Tuning a nanobody against coenzyme PQQ synthesis protein D

The target is coenzyme PQQ synthesis protein D from Lentisphaerota: MPRHDDSRQSQPAAPVSRRDALRSIPAITPGVTYREDDDGHVLVQVPVPPRRGFLGFFQTAAGTRKVRLDSIGAFVIKQIDGRRCVADIVDAFASQYRSNRREAELCIADFLKSLTQRNIIVIGVR

The starting nanobody, numbered sequentially along its chain: QVQLQESGGGLVQPGGSLRLSCAASGRTSSNYTLGWFRQAPGKGREFVASIFWGDGVTDYTDSVKGRFTISRDNAKNTMYLQMNNLKPEDTATYYCARRRLGRLDLDESSFGHWGQGTQVTVSS

Predicted complex (target, then binder):
Amino acid sequence: MPRHDDSRQSQPAAPVSRRDALRSIPAITPGVTYREDDDGHVLVQVPVPPRRGFLGFFQTAAGTRKVRLDSIGAFVIKQIDGRRCVADIVDAFASQYRSNRREAELCIADFLKSLTQRNIIVIGVR
Amino acid sequence: QVQLQESGGGLVQPGGSLRLSCAASGRTSSNYTLGWFRQAPGKGREFVASIFWGDGVTDYTDSVKGRFTISRDNAKNTMYLQMNNLKPEDTATYYCARRRLGRLDLDESSFGHWGQGTQVTVSS
């Protein structure tokens, strides 16, 4: 979500610096729930609002979209508590999976971006 | 570009074993996932097993736990699926696939590179 005028005005190519991204705090989107299954996977349920048709005459019913996370995704989503910043989650991931810190940072950043695009999490800065 | 090549499928009797291989070529990193999906005739592709290349963490669908073992050989850049105690319901085309960066879900749309598939048939 780049801001056109923020370097004024704004930096046209860098909406969030790496340091600002690492200090941001993800939280589960209100209305989203998840449960762990017997496999250690996590089933996420995301509310889908009704869709309005032409002039509001056609609507789809409200429902849910399901996303099943593997054991690694399950570990990461459990770290998302509205208190831990992204850097904390990267540290937990790298420690748990003995991953190179830089690659862990990239993996977590990409995963959180995917979750945000799918309305599973929201990300704020303290 | 990643290229994936499966081998090791065949016809086997119930209770038998097969070992599938997936040779991956192209650039790799320690933070990617390879997986196996299978597709029975007339059905969608379903997740079977995956391995995270970094520390070798594995995942399995319930129906194969205890019977299938996924493993890797980093020197050969090859993933294996050892399938033991095969059942007729394991009959399917098995595909190896590489998950897109930033995905940790089991949905097939999260896998961006696919092999051509290898047939496994379990029949008396």
């Amino acid at each position: 979500m780049p801001r056109h005028d923020d370097s004024r005005q704004s930096q046209p190519a860098a909406p969030v610096s790496r340091r600002d991204a690492l200090r941001s705090i993800p939280a589960i989107t209100p209305g989203v729930t998840y449960r762990e299954d017997d496999d250690g996977h996590v089933l996420v349920q995301v509310p889908v609002p009704p869709r309005r048709g032409f002039l509001g005459f056609f609507q789809t019913a409200a429902g849910t979209r399901k996303v099943r996370l593997d054991s690694i995704g399950a570990f990461v989503i459990k770290q998302i508590d509205g208190r831990r910043c992204v850097a904390d989650i990267v540290d937990a991931f790298a420690s748990q999976y003995r991953s190179n810190r830089r690659e862990a940072e990239l993996c977590i950043a990409d995963f959180l971006k995917s979750l945000t695009q799918r309305n599973i999490i929201v990300i704020g800065v303290r | 570009q990643v290229q994936l090549q499966e081998s090791g499928g065949g016809l086997v009797q119930p209770g038998g074993s097969l070992r599938l291989s997936c040779a991956a070529s192209g650039r790799t990193s320690s933070n990617y996932t390879l997986g196996w999906f299978r597709q029975a005739p007339g059905k969608g592709r379903e997740f079977v097993a995956s391995i995270f290349w970094g520390d070798g963490v594995t995942d399995y669908t319930d129906s194969v736990k205890g019977r299938f073992t996924i493993s890797r050989d980093n020197a050969k850049n090859t993933m294996y699926l050892q399938m033991n105690n095969l059942k007729p319901e394991d009959t399917a085309t098995y595909y190896c696939a590489r998950r897109r960066l930033g995905r940790l879900d089991l949905d097939e749309s999260s896998f961006g590179h696919w092999g051509q598939g290898t047939q496994v048939t379990v029949s008396s």

No binder here was made or tested, so all structures and binding effects are predictions.

The first candidate is N31->D + L101->A. In CDR1, N31 hydrogen-bonds to the backbone of target E103, while L101 in CDR3 only grazes target D110. The binder is predicted to lose affinity relative to its parent, the starting design. A101 still grazes D110, but D31 finds no stable partner, perhaps because it brings a negative charge near a glutamate.

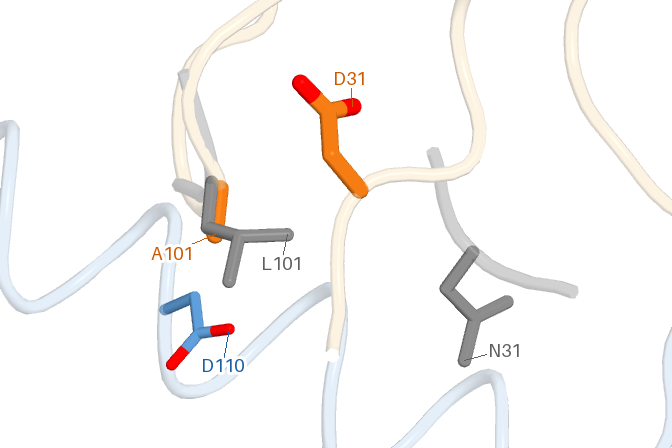
N31->D + L101->A near target D110, with the old binder overlaid on the new pose, old side chains gray, new ones orange and target residues blue. These views use one predicted model apiece and draw its polar contacts as dashes; some don't hold up in repeat predictions, and the text doesn't count them.

Next comes R99->K + L106->Y, both in CDR3. R99 forms a salt bridge with target D70, and the binder's L106 lies against target H41, R68 and D70, pairing backbones with R68. Predicted affinity is far lower. The model cannot place this binder reliably, so neither substitution can be singled out.

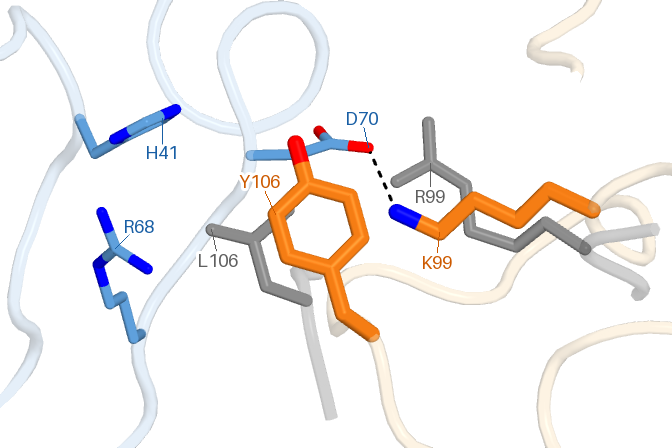
R99->K + L106->Y with target H41, R68 and D70.

L106->V shortens that same leucine. Taken on its own, it appears to disfavor binding strongly in the model, again leaving no trustworthy pose. Valine is also greasy, so leucine's reach and shape probably matter here.

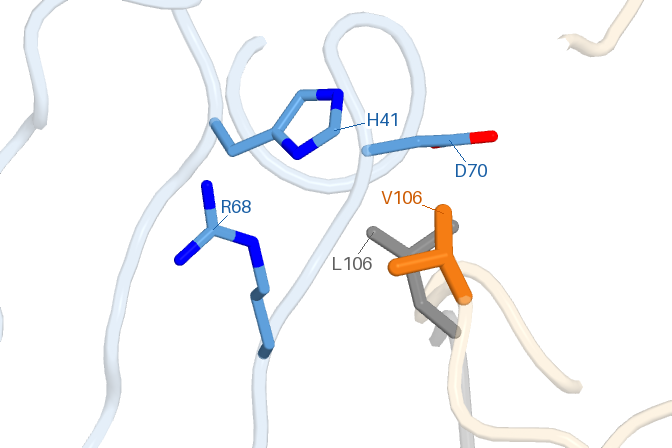
L106->V with target H41, R68 and D70.

N31->L + L104->F replaces the asparagine at target E103 and a CDR3 leucine that rests on target I72, G73 and F111 while pairing backbones with D70. The binder is expected to bind better, and it becomes the parent. F104 keeps those contacts and adds target F93 and C107, while L31 settles against target F93, S99, E103 and C107. Both plausibly cover more of a largely hydrophobic patch, though their shares cannot be separated.

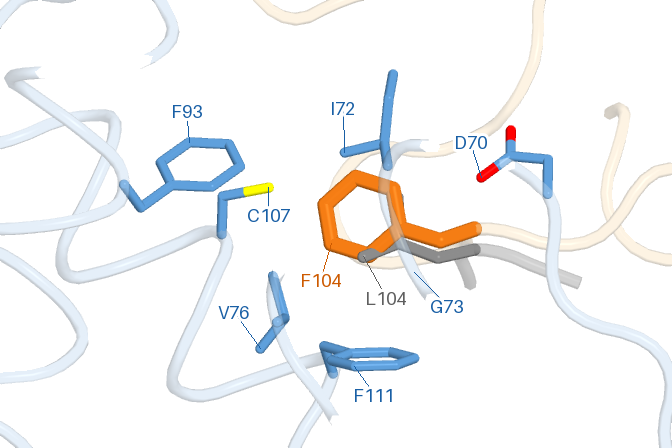
L104->F with target D70, I72, G73, F93, C107 and F111.

In S30->K + L106->T, the CDR1 serine only brushes target S99, and the leucine rests on target D70 in this parent. The variant probably binds less strongly, the model says. K30 merely skims target R98, a like charge. T106 pairs backbones with target R68 but gives up the D70 packing, which fits the idea that short, branched side chains suit this position poorly.

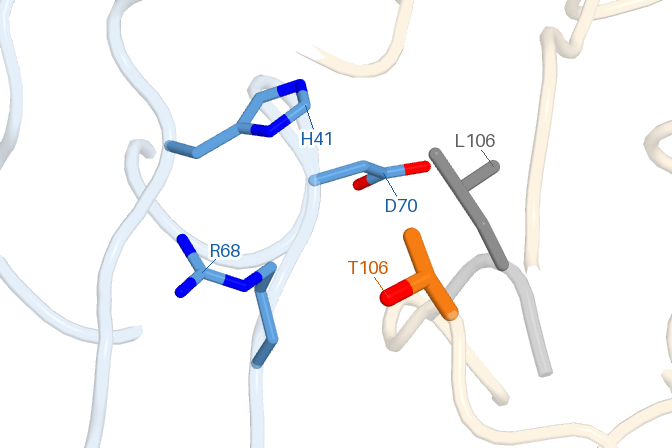
L106->T with target H41, R68 and D70.

D55->G + F104->G removes a CDR2 side chain that leans on target Y97, along with the ring in the hydrophobic patch. With both gone, predicted affinity falls sharply. G55 hardly reaches Y97, and G104 keeps only the backbone bond to target D70. The emptied patch is the likelier cause.

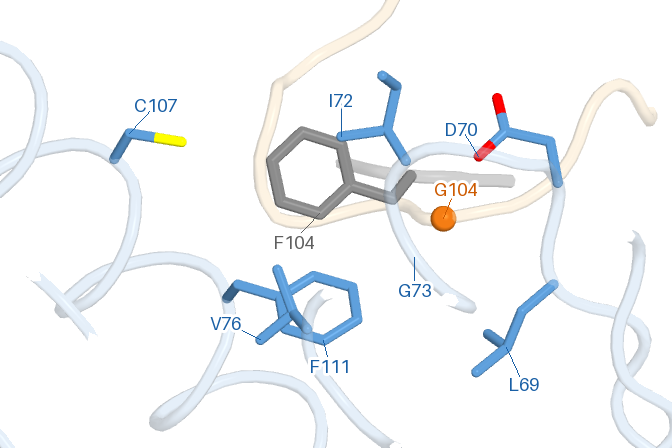
F104->G with target D70, I72, G73, C107 and F111.

S109->D + F111->Y changes binder residues in CDR3 that have no lasting contact with the target. The computed affinity is about level with the parent's, and the parent is kept. The new side chains do not engage the target either, which probably explains the tie.

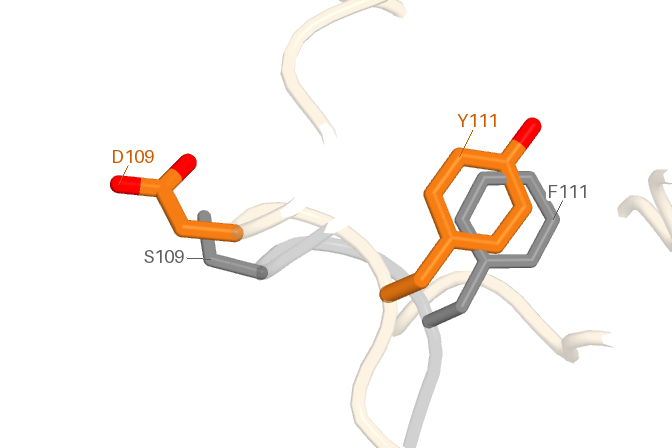
S109->D + F111->Y, with no target residue close enough to draw.

L31->I + F52->I alters the leucine on target F93, S99, E103 and C107, and a CDR2 ring on target I72 and Y97. Predicted affinity is lower. I31 loses S99 and I52 loses Y97, suggesting that the isoleucines cover less of this surface.

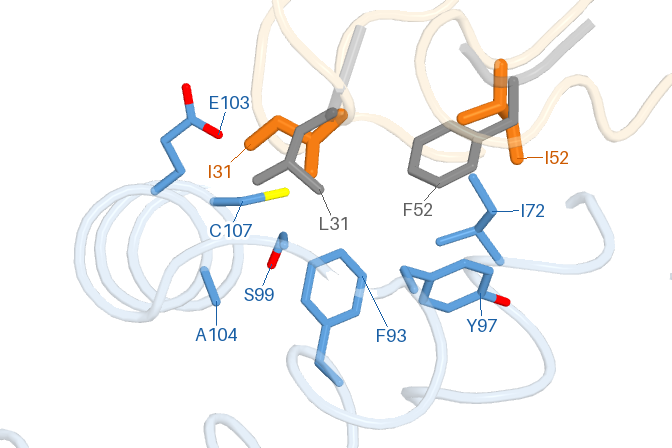
L31->I + F52->I with target I72, F93, Y97, S99, E103 and C107.

R99->Y replaces the arginine that bridges to target D70. By itself, the substitution is predicted to weaken binding. Y99 still hydrogen-bonds to D70, and other CDR3 residues gain contacts, but a neutral hydroxyl seems a poor replacement for a positive charge beside this aspartate.

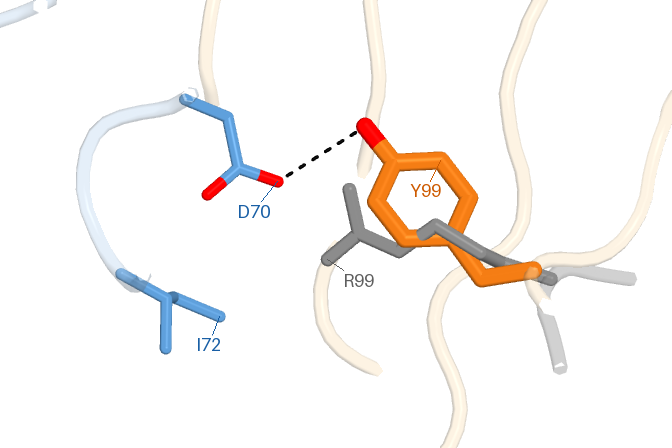
R99->Y with target D70 and I72.

D55->V changes the aspartate lying against target Y97. The model suggests tighter binding, and this becomes the parent. V55 touches the same tyrosine, and a nonpolar side chain probably suits that ring better than a carboxylate, which is costly to pull from water. Nearby, the binder's F52 shifts from Y97 to target F93.

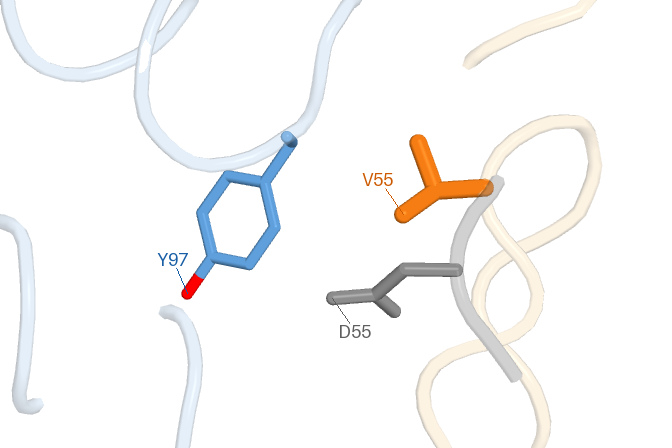
D55->V with target Y97.

F52->M + V55->W replaces the ring on target I72 and F93 and the valine on Y97. This variant is expected to bind less strongly. M52 keeps only I72. W55 leaves Y97 for target F93, S99 and C107, and hydrogen-bonds to E103. Those gains may not repay the lost packing at F52 and Y97.

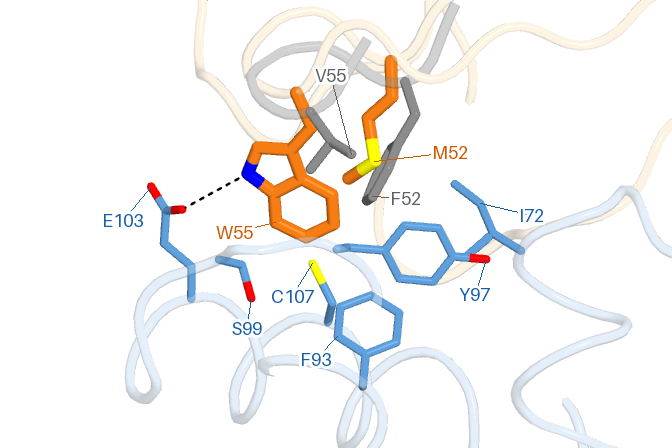
F52->M + V55->W with target I72, F93, Y97, S99, E103 and C107.

D59->L + F104->E changes a CDR2 aspartate that hydrogen-bonds to target H41 and S71, together with the ring in the hydrophobic patch. Predicted affinity drops steeply, and no dependable pose emerges. Leucine cannot make those side-chain bonds, and glutamate would put charge in a greasy site, so either could be responsible.

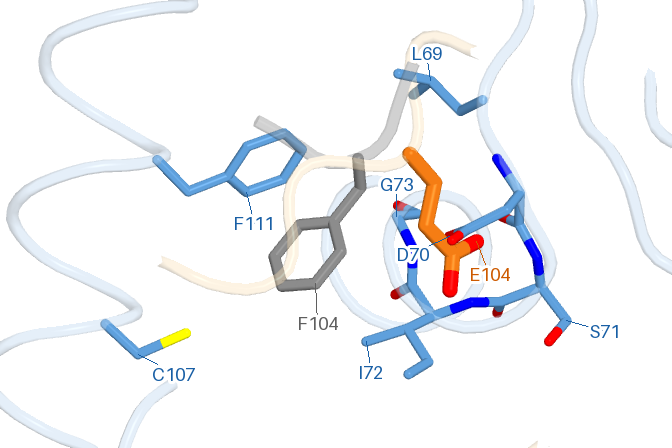
F104->E overlaid on the parent's pose, with target D70, I72, G73, C107 and F111.

L31->R + L101->R replaces one leucine on target S99 and E103 and another that grazes target D110. The binder is predicted to gain affinity, and both substitutions carry forward. R31 forms a salt bridge with E103 and lies along target L106 and C107, while R101 packs against D110 and bridges to it. Arginine likely suits this helix because its long stem can pack while its tip meets an acid.

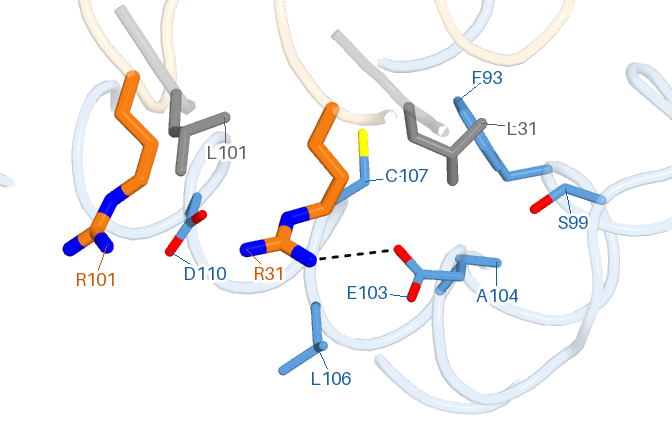
L31->R + L101->R with target E103, L106, C107 and D110.

In V57->W + G102->E, the CDR2 valine touches target I72 and Y97, and the CDR3 glycine's backbone hydrogen-bonds to target S114. Computed affinity is much lower. W57 spreads onto target F93, S99 and C107, but E102 loses the S114 bond and sits near the like-charged target D110. The binder's R31 and K65 also lose their salt bridges, to target E103 and D39. Crowding and repulsion may both contribute.

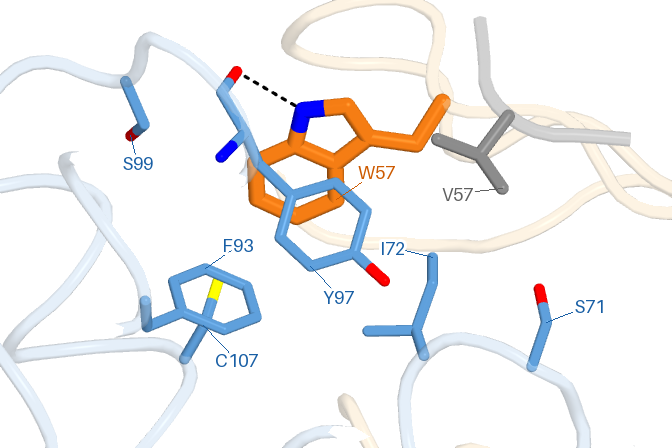
V57->W with target I72, F93, Y97, S99 and C107.

F104->Y + D107->G adds a hydroxyl to the ring in the patch and removes a CDR3 aspartate that skims target K66, V67 and R68. Together they appear to disfavor binding in the model. Y104 loses target C107, and G107 makes no stable contact. The hydroxyl may fit the patch poorly, or glycine may loosen the loop.

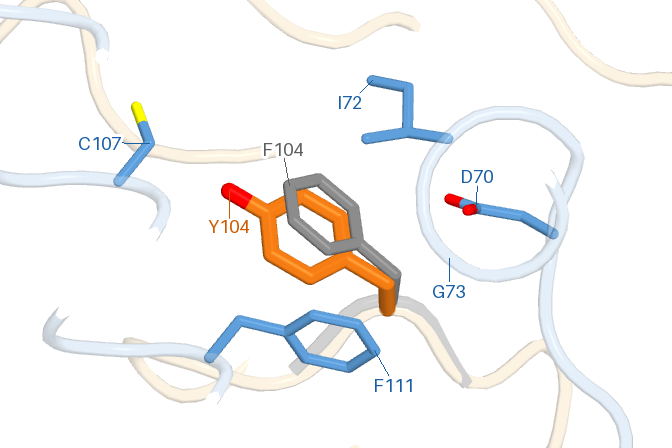
F104->Y with target D70, I72, G73, C107 and F111.

R31->L + R99->K replaces the arginines that bridge to target E103 and D70. The binder is expected to bind worse. K99 keeps its bridge, whereas L31 only packs against target S99, E103 and C107. The lost charge pair is the more visible explanation, though lysine may also cost something.

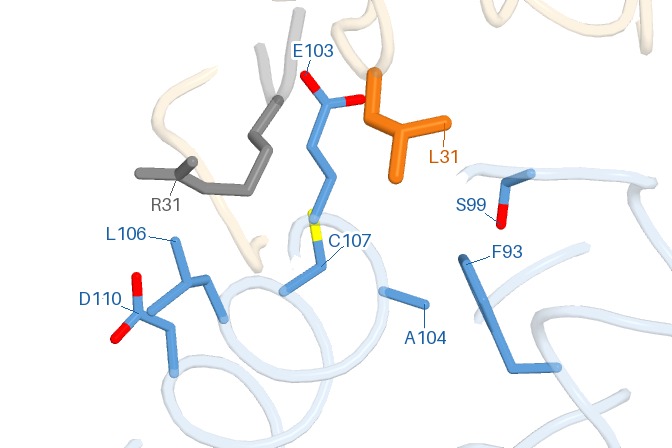
R31->L with target S99, E103, L106, C107 and D110.

G102->R + D107->E changes the glycine bonded to target S114 and the aspartate skimming target K66, V67 and R68. The variant is predicted to bind less strongly. R102 bridges to target D110, and E107 touches V67 and bonds to the backbone of R68. However, the S114 bond goes and the binder's F104 loses target D70 and G73, so a side chain at 102 may disturb the loop.

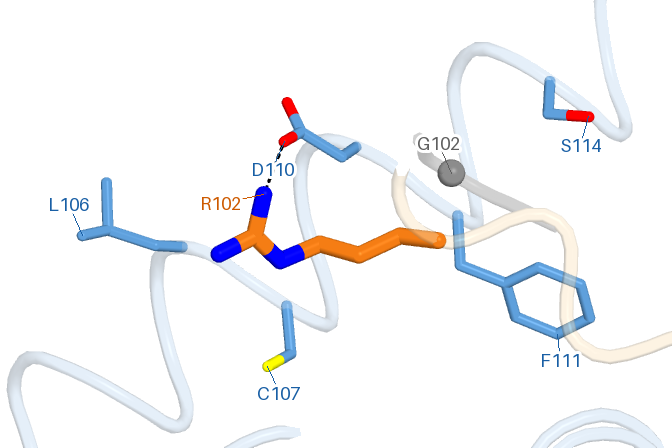
G102->R with target C107, D110, F111 and S114.

The best design overall carries N31->R + D55->V + L101->R + L104->F. It has a confidently modelled interface and is predicted to bind far better than the start: QVQLQESGGGLVQPGGSLRLSCAASGRTSSRYTLGWFRQAPGKGREFVASIFWGVGVTDYTDSVKGRFTISRDNAKNTMYLQMNNLKPEDTATYYCARRRRGRFDLDESSFGHWGQGTQVTVSS

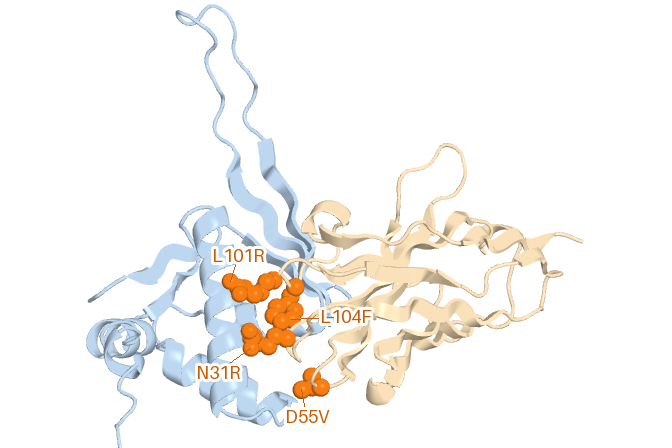
The final complex, target pale blue and binder pale orange, with side chains that differ from the start as orange spheres.

Against this target, the predictions favor a hydrophobic center ringed by matched charges. In the binder, that means phenylalanine at 104 over target I72, G73, C107 and F111, and leucine at 106 beside target H41 and R68, with backbones paired to D70 and R68. F52, V55 and V57 supply nonpolar cover for target I72 and Y97. Arginines at 31, 99 and 101 meet target E103, D70 and D110, while D59 bonds to target H41 and S71, and D105 pairs with target R118.

The predictions argue against shortening the binder's L106 or trading away the charge at 99. More tentatively, since these came in paired substitutions, they disfavor glycine or polar groups at 104, acids at 31, large charged side chains at 102, tryptophan at 55 or 57, and loss of the ring at 52. Extra contacts seem to help only when the existing anchors stay in place.